Side-chain swaps in an antibody Fv against a phage integrase SAM-like domain protein

The target is a phage integrase SAM-like domain-containing protein from Bacteroidota.

Target sequence: MGKVKLRKKPISKGRMTLYLDIYPPVPNLNKKKFIRFHYLRLYIYQSPKLKVEKTHNRETLNLAKNICAKRQLEIQNRSV

Starting Fv, numbered sequentially along each chain: VH: EVQLVESGGGLVQPGGSLRLSCAASGFTINNYEIHWVRQAPGKGLEWVASIYANDGLEYYADSVKGRFTISADTSKNTAYLQMNSLRAEDTAVYYCARGDTDEDENSAYYLDYWGQGTLVTVSS VL: DIQMTQSPSSLSASVGDRVTITCRASQSFSDDVAWYQQKPGKAPKLLIYSDDKLHSGVPSRFSGSRSGTDFTLTISSLQPEDFATYYCQQNDFFGVTFGQGTKVEIK

All structures and binding outcomes here come from a structure prediction model, and none is an experimental measurement.

In design 1, heavy-chain Y52F+Y109P is expected to lower affinity sharply relative to the starting Fv, the initial reference. The tyrosines lie against target R7 and F37, respectively, but the variant cannot be placed reliably. Proline may distort CDR-H3, although neither swap is isolated.

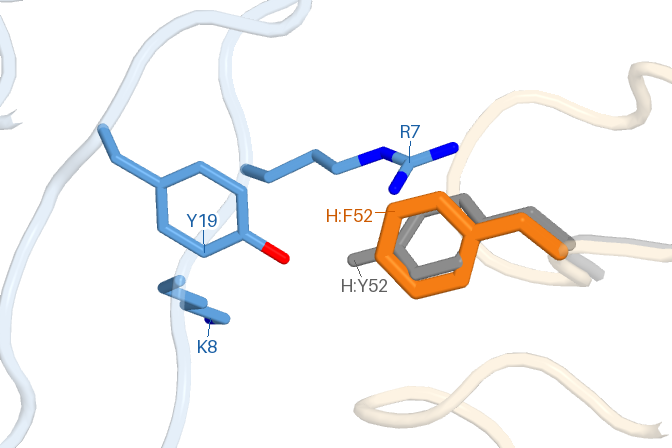
Heavy-chain Y52F is overlaid on the reference pose near target R7, K8 and Y19, with the old side chain gray, the new one orange and target residues blue. Throughout, dashed lines are the polar contacts of just the one model drawn; the text counts only contacts that most of the models share.

Introduced into the reference, heavy-chain S107A + light-chain F93D is a large predicted setback for binding. Heavy-chain S107 pairs backbones with target F34, while light-chain F93 rests on target P24 and P25. No dependable complex emerges, possibly because aspartate is a poor partner for those nonpolar prolines.

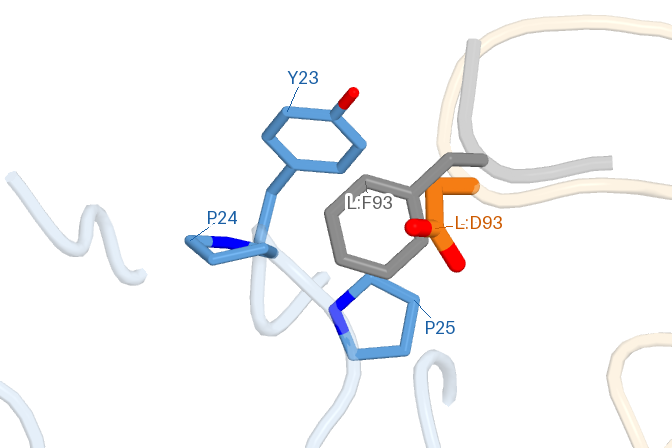
Light-chain F93D is overlaid on the reference pose beside target Y23, P24 and P25.

For design 3, heavy-chain N106E + light-chain D92W, the prediction is enhanced binding. In CDR-H3, E106 keeps the backbone hydrogen bonds to target R36 and F37, adds packing against I35, F37 and H38, and hydrogen-bonds to H38. In CDR-L3, W92 meets target F34, whereas aspartate had no stable partner. Either larger side chain may help by covering more surface. This design becomes the reference.

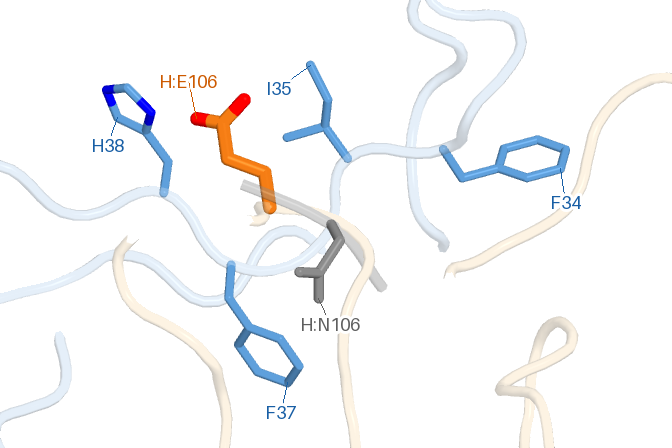
Heavy-chain N106E is shown with target F34, I35, F37 and H38.

Heavy-chain Y52H, in CDR-H2, is expected to lower affinity greatly. Histidine still lies against target R7 and adds a hydrogen bond to it, but heavy-chain E33 loses its salt bridge to that arginine, and heavy-chain D55 stops packing against target K5. The larger tyrosine ring may hold this charged cluster in place.

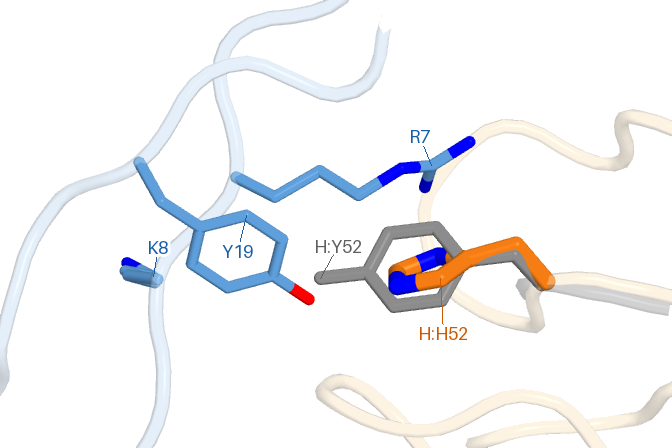
Heavy-chain Y52H is shown with target R7, K8 and Y19.

In design 5, heavy-chain Y52V+A108Y is a major setback for predicted binding. The swaps remove the ring beside target R7 and add bulk where alanine only grazes target F37. The modelled placement is too uncertain for contacts to explain the loss.

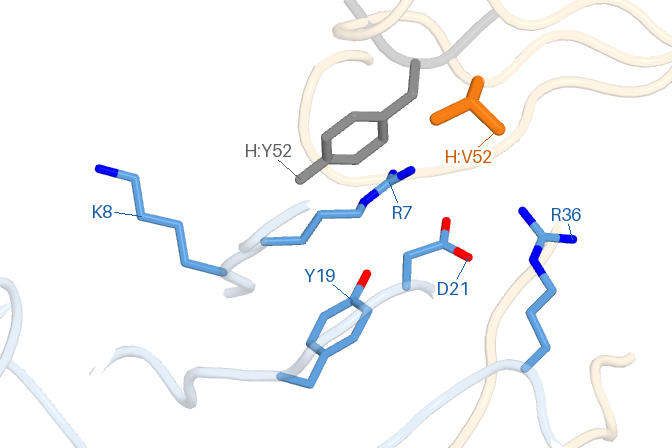
Heavy-chain Y52V is shown with target R7, K8, Y19, D21 and R36.

For heavy-chain Y59I, the prediction is essentially unchanged binding. Isoleucine sits against target Y23 as tyrosine did, and heavy-chain L57 joins it, suggesting that nonpolar contact suffices here. Elsewhere, heavy-chain E106 loses its packing against target H38, and light-chain S30 its backbone bond to target K32. The swap is not carried forward.

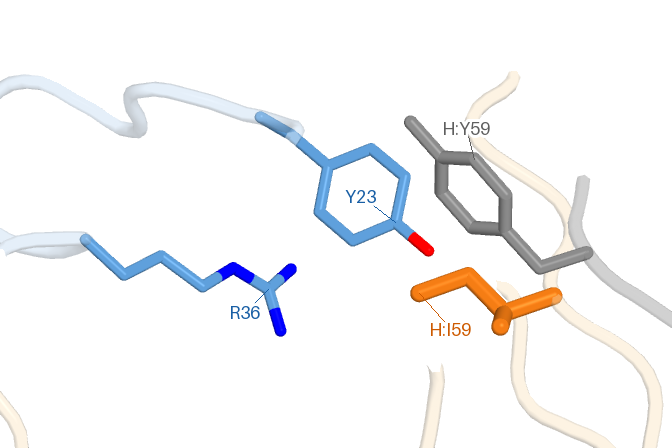
Heavy-chain Y59I is shown with target Y23 and R36.

Heavy-chain D102P+Y109F is expected to lower affinity. Proline, like aspartate, only brushes target Y39, while phenylalanine fails to keep tyrosine's contact with target F37. Heavy-chain D104 also loses its salt bridge to target R41, and heavy-chain E106 its hydrogen bond to target H38. Either swap might shift CDR-H3.

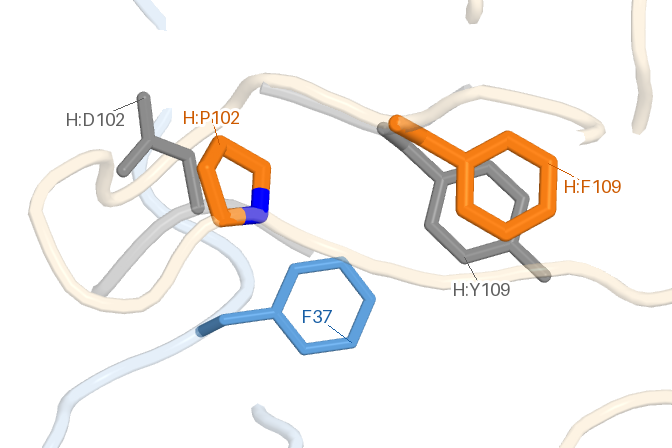
Heavy-chain D102P+Y109F is shown with target F37.

Introduced together, heavy-chain N54M + light-chain S30D is a severe predicted setback. In the reference, heavy-chain N54 has no persistent target contact, and light-chain S30 pairs backbones with target K32. The variant yields no trustworthy arrangement, leaving the cause open.

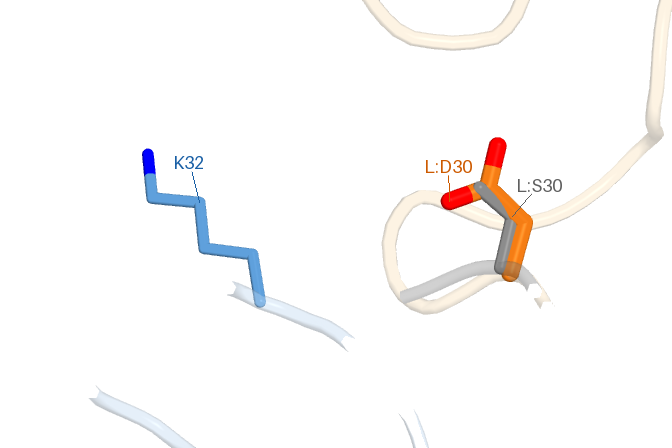
Light-chain S30D is shown with target K32.

For design 9, heavy-chain T101I + light-chain F93A, the prediction is much weaker binding. Isoleucine packs among target Y19, F37 and Y39 but lacks threonine's hydrogen bond to Y39. Both swapped positions keep their backbone bonds, to target K9 and Y23, respectively. Heavy-chain E103, however, loses its salt bridge and other contacts with target R41. The missing hydroxyl, the missing ring or both could be responsible.

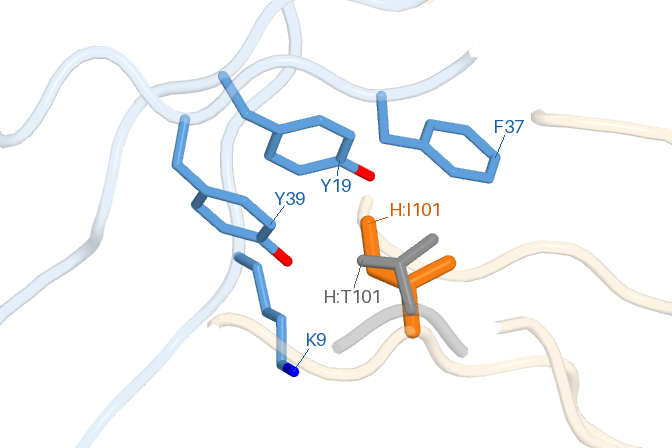
Heavy-chain T101I is shown with target K9, Y19, F37 and Y39.

Heavy-chain E106D is expected to reduce affinity. Aspartate gains a salt bridge to target K31 but gives up packing against target F37 and H38, along with hydrogen bonds to R36 and H38. Since the charge is unchanged, glutamate's extra methylene probably supplies useful reach.

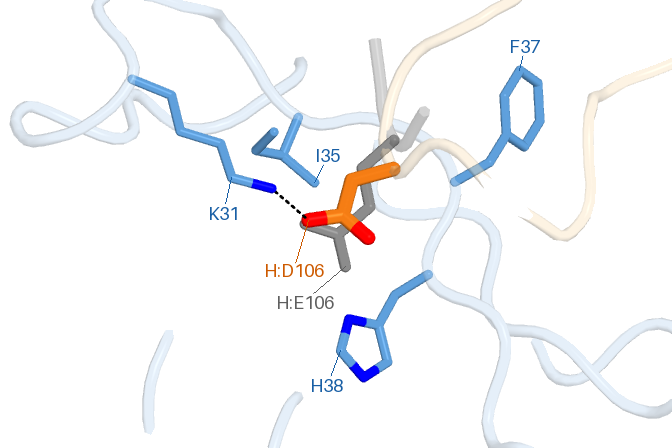
Heavy-chain E106D is shown with target K31, I35, F37 and H38.

Placed in CDR-L1, light-chain S30R is a large setback for modelled binding. Serine's backbone bond to target K32 disappears, arginine only skims target F34, and heavy-chain D104 loses its salt bridge to target R41. Design 6 loses the same backbone bond without penalty, so a bulky cation beside target K32 and K33 may be the greater problem.

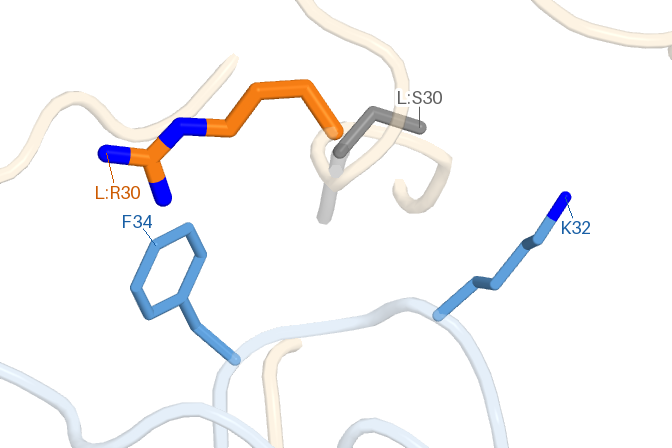
Light-chain S30R is shown with target K32 and F34.

For light-chain D31E+D51Y, the prediction is reduced binding. Position 31 trades a marginal contact with target F34 for equally faint ones with K32 and K33, and position 51 loses its slight touch on target K33. Losses elsewhere, including light-chain F29 packing against target P27, suggest an indirect effect.

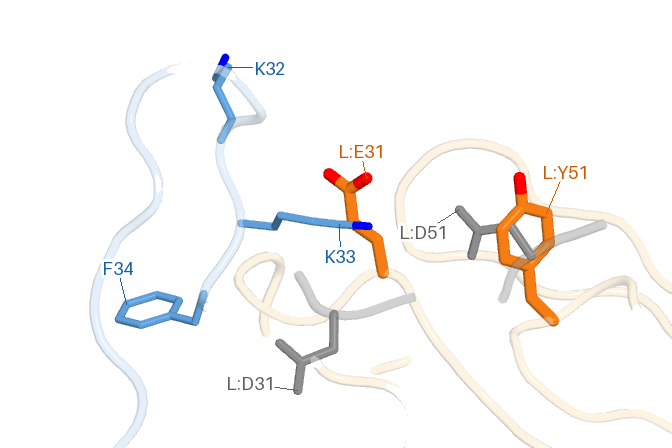
Light-chain D31E+D51Y is shown with target K32, K33 and F34.

Light-chain D31N is expected to raise affinity. Where aspartate hardly reaches target F34, asparagine packs against it and hydrogen-bonds to its backbone. An amide can donate a hydrogen bond where a carboxylate cannot, which plausibly explains the gain. Meanwhile, heavy-chain E106 exchanges its backbone bonds with target R36 and F37 for a bond to the Y39 backbone. This design becomes the reference.

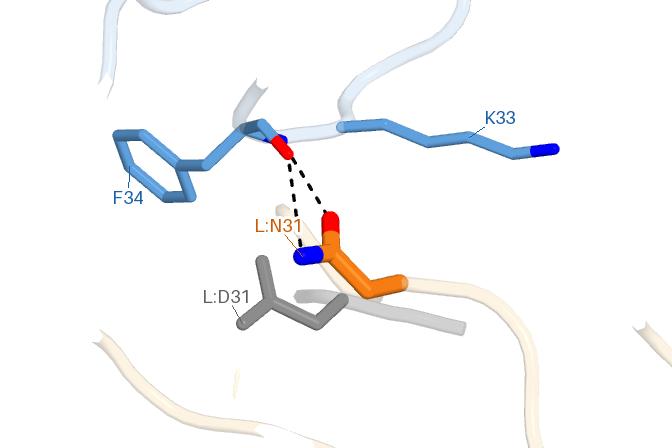
Light-chain D31N is shown with target K33 and F34.

Introduced into this reference, heavy-chain Y52D is a large predicted setback. Aspartate forms salt bridges with target K5 and R7, but the ring's packing against R7 is gone, as is packing by heavy-chain E33 and D55 against those residues. As with histidine, added polar bonds apparently cannot replace the fit of tyrosine.

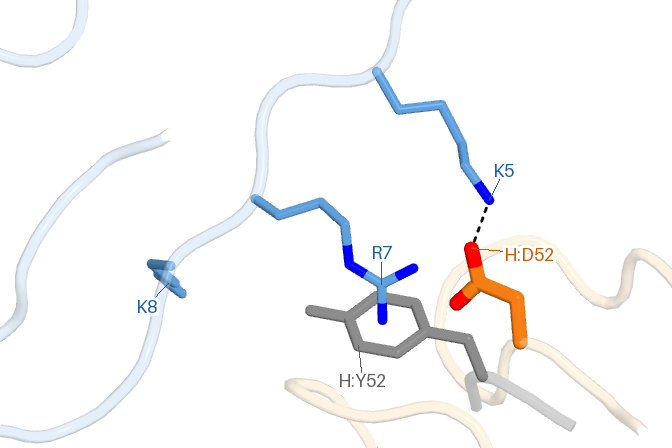
Heavy-chain Y52D is shown with target K5, R7 and K8.

For design 15, heavy-chain N31Y + light-chain F94G, the prediction is stronger binding. In CDR-H1, asparagine contacts only target P10, whereas tyrosine spans K8, K9, P10 and M16. Glycine surrenders most of phenylalanine's contact with target Y23, although neighbouring light-chain F93 gains a backbone bond to that residue. The broad tyrosine contact is a plausible contributor, but neither swap is tested alone. Both enter the reference.

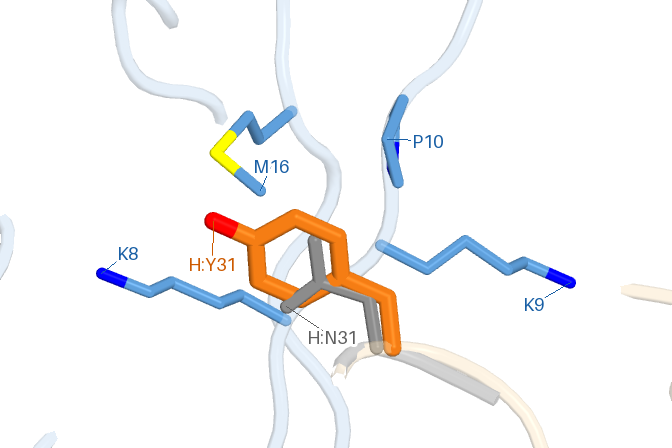
Heavy-chain N31Y is shown with target K8, K9, P10 and M16.

Heavy-chain Y52G + light-chain F93G is expected to lower affinity steeply. One ring is removed from target R7 and the other from target P24, P25 and F34. The glycines make only glancing contacts, and the backbone bond to target Y23 is lost. Reduced packing and greater loop flexibility could both contribute.

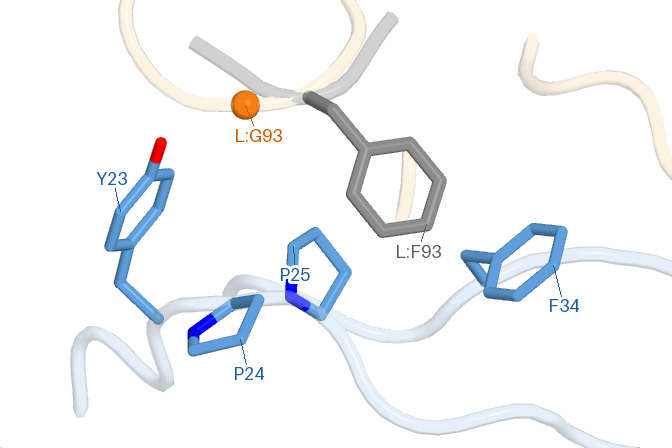
Light-chain F93G is shown with target Y23, P24, P25 and F34.

The best design overall is design 15, carrying heavy-chain N31Y+N106E and light-chain D31N+D92W+F94G. It is predicted to bind far better than the starting Fv, with a confidently modelled interface.

Final sequence: VH: EVQLVESGGGLVQPGGSLRLSCAASGFTINYYEIHWVRQAPGKGLEWVASIYANDGLEYYADSVKGRFTISADTSKNTAYLQMNSLRAEDTAVYYCARGDTDEDEESAYYLDYWGQGTLVTVSS VL: DIQMTQSPSSLSASVGDRVTITCRASQSFSNDVAWYQQKPGKAPKLLIYSDDKLHSGVPSRFSGSRSGTDFTLTISSLQPEDFATYYCQQNWFGGVTFGQGTKVEIK

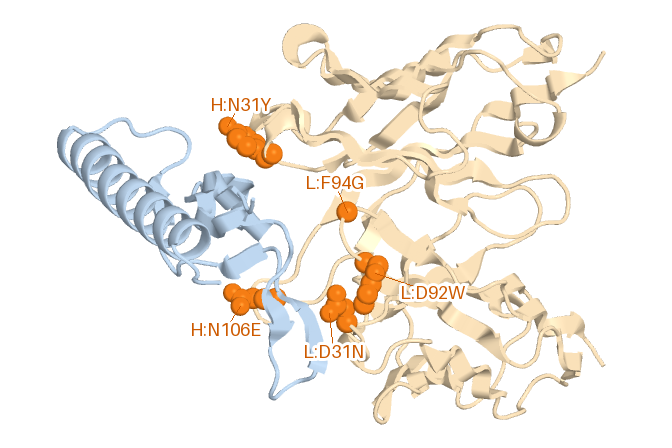
The final complex shows the target in pale blue and the binder in pale orange, with side chains that differ from the start as orange spheres.

The predictions favor a binder that combines acidic partners for this basic target with close aromatic packing. Heavy-chain E33 and D55 pair with target R7, heavy-chain D100 with target K9, and heavy-chain E103 and D104 with target R41. Heavy-chain E105 and light-chain D32 share target K33. The favored rings are heavy-chain Y52 at target R7, heavy-chain Y31 around target P10, heavy-chain Y109 at target F37, and light-chain F29, W92 and F93 around target F34. Of these rings, only Y52 is supported by single swaps.

Among polar contacts, the predictions prefer glutamate's length at heavy-chain 106, an amide at light-chain 31 and a small, neutral serine at light-chain 30, with less direct support for threonine at heavy-chain 101. Heavy-chain 59 accepts either tyrosine or isoleucine. The predictions disfavor replacing heavy-chain Y52, placing a charge at light-chain 30 and trading packing for an extra salt bridge. On the evidence of paired swaps, they also argue against shrinking light-chain F93 or putting proline at heavy-chain 102 or 109.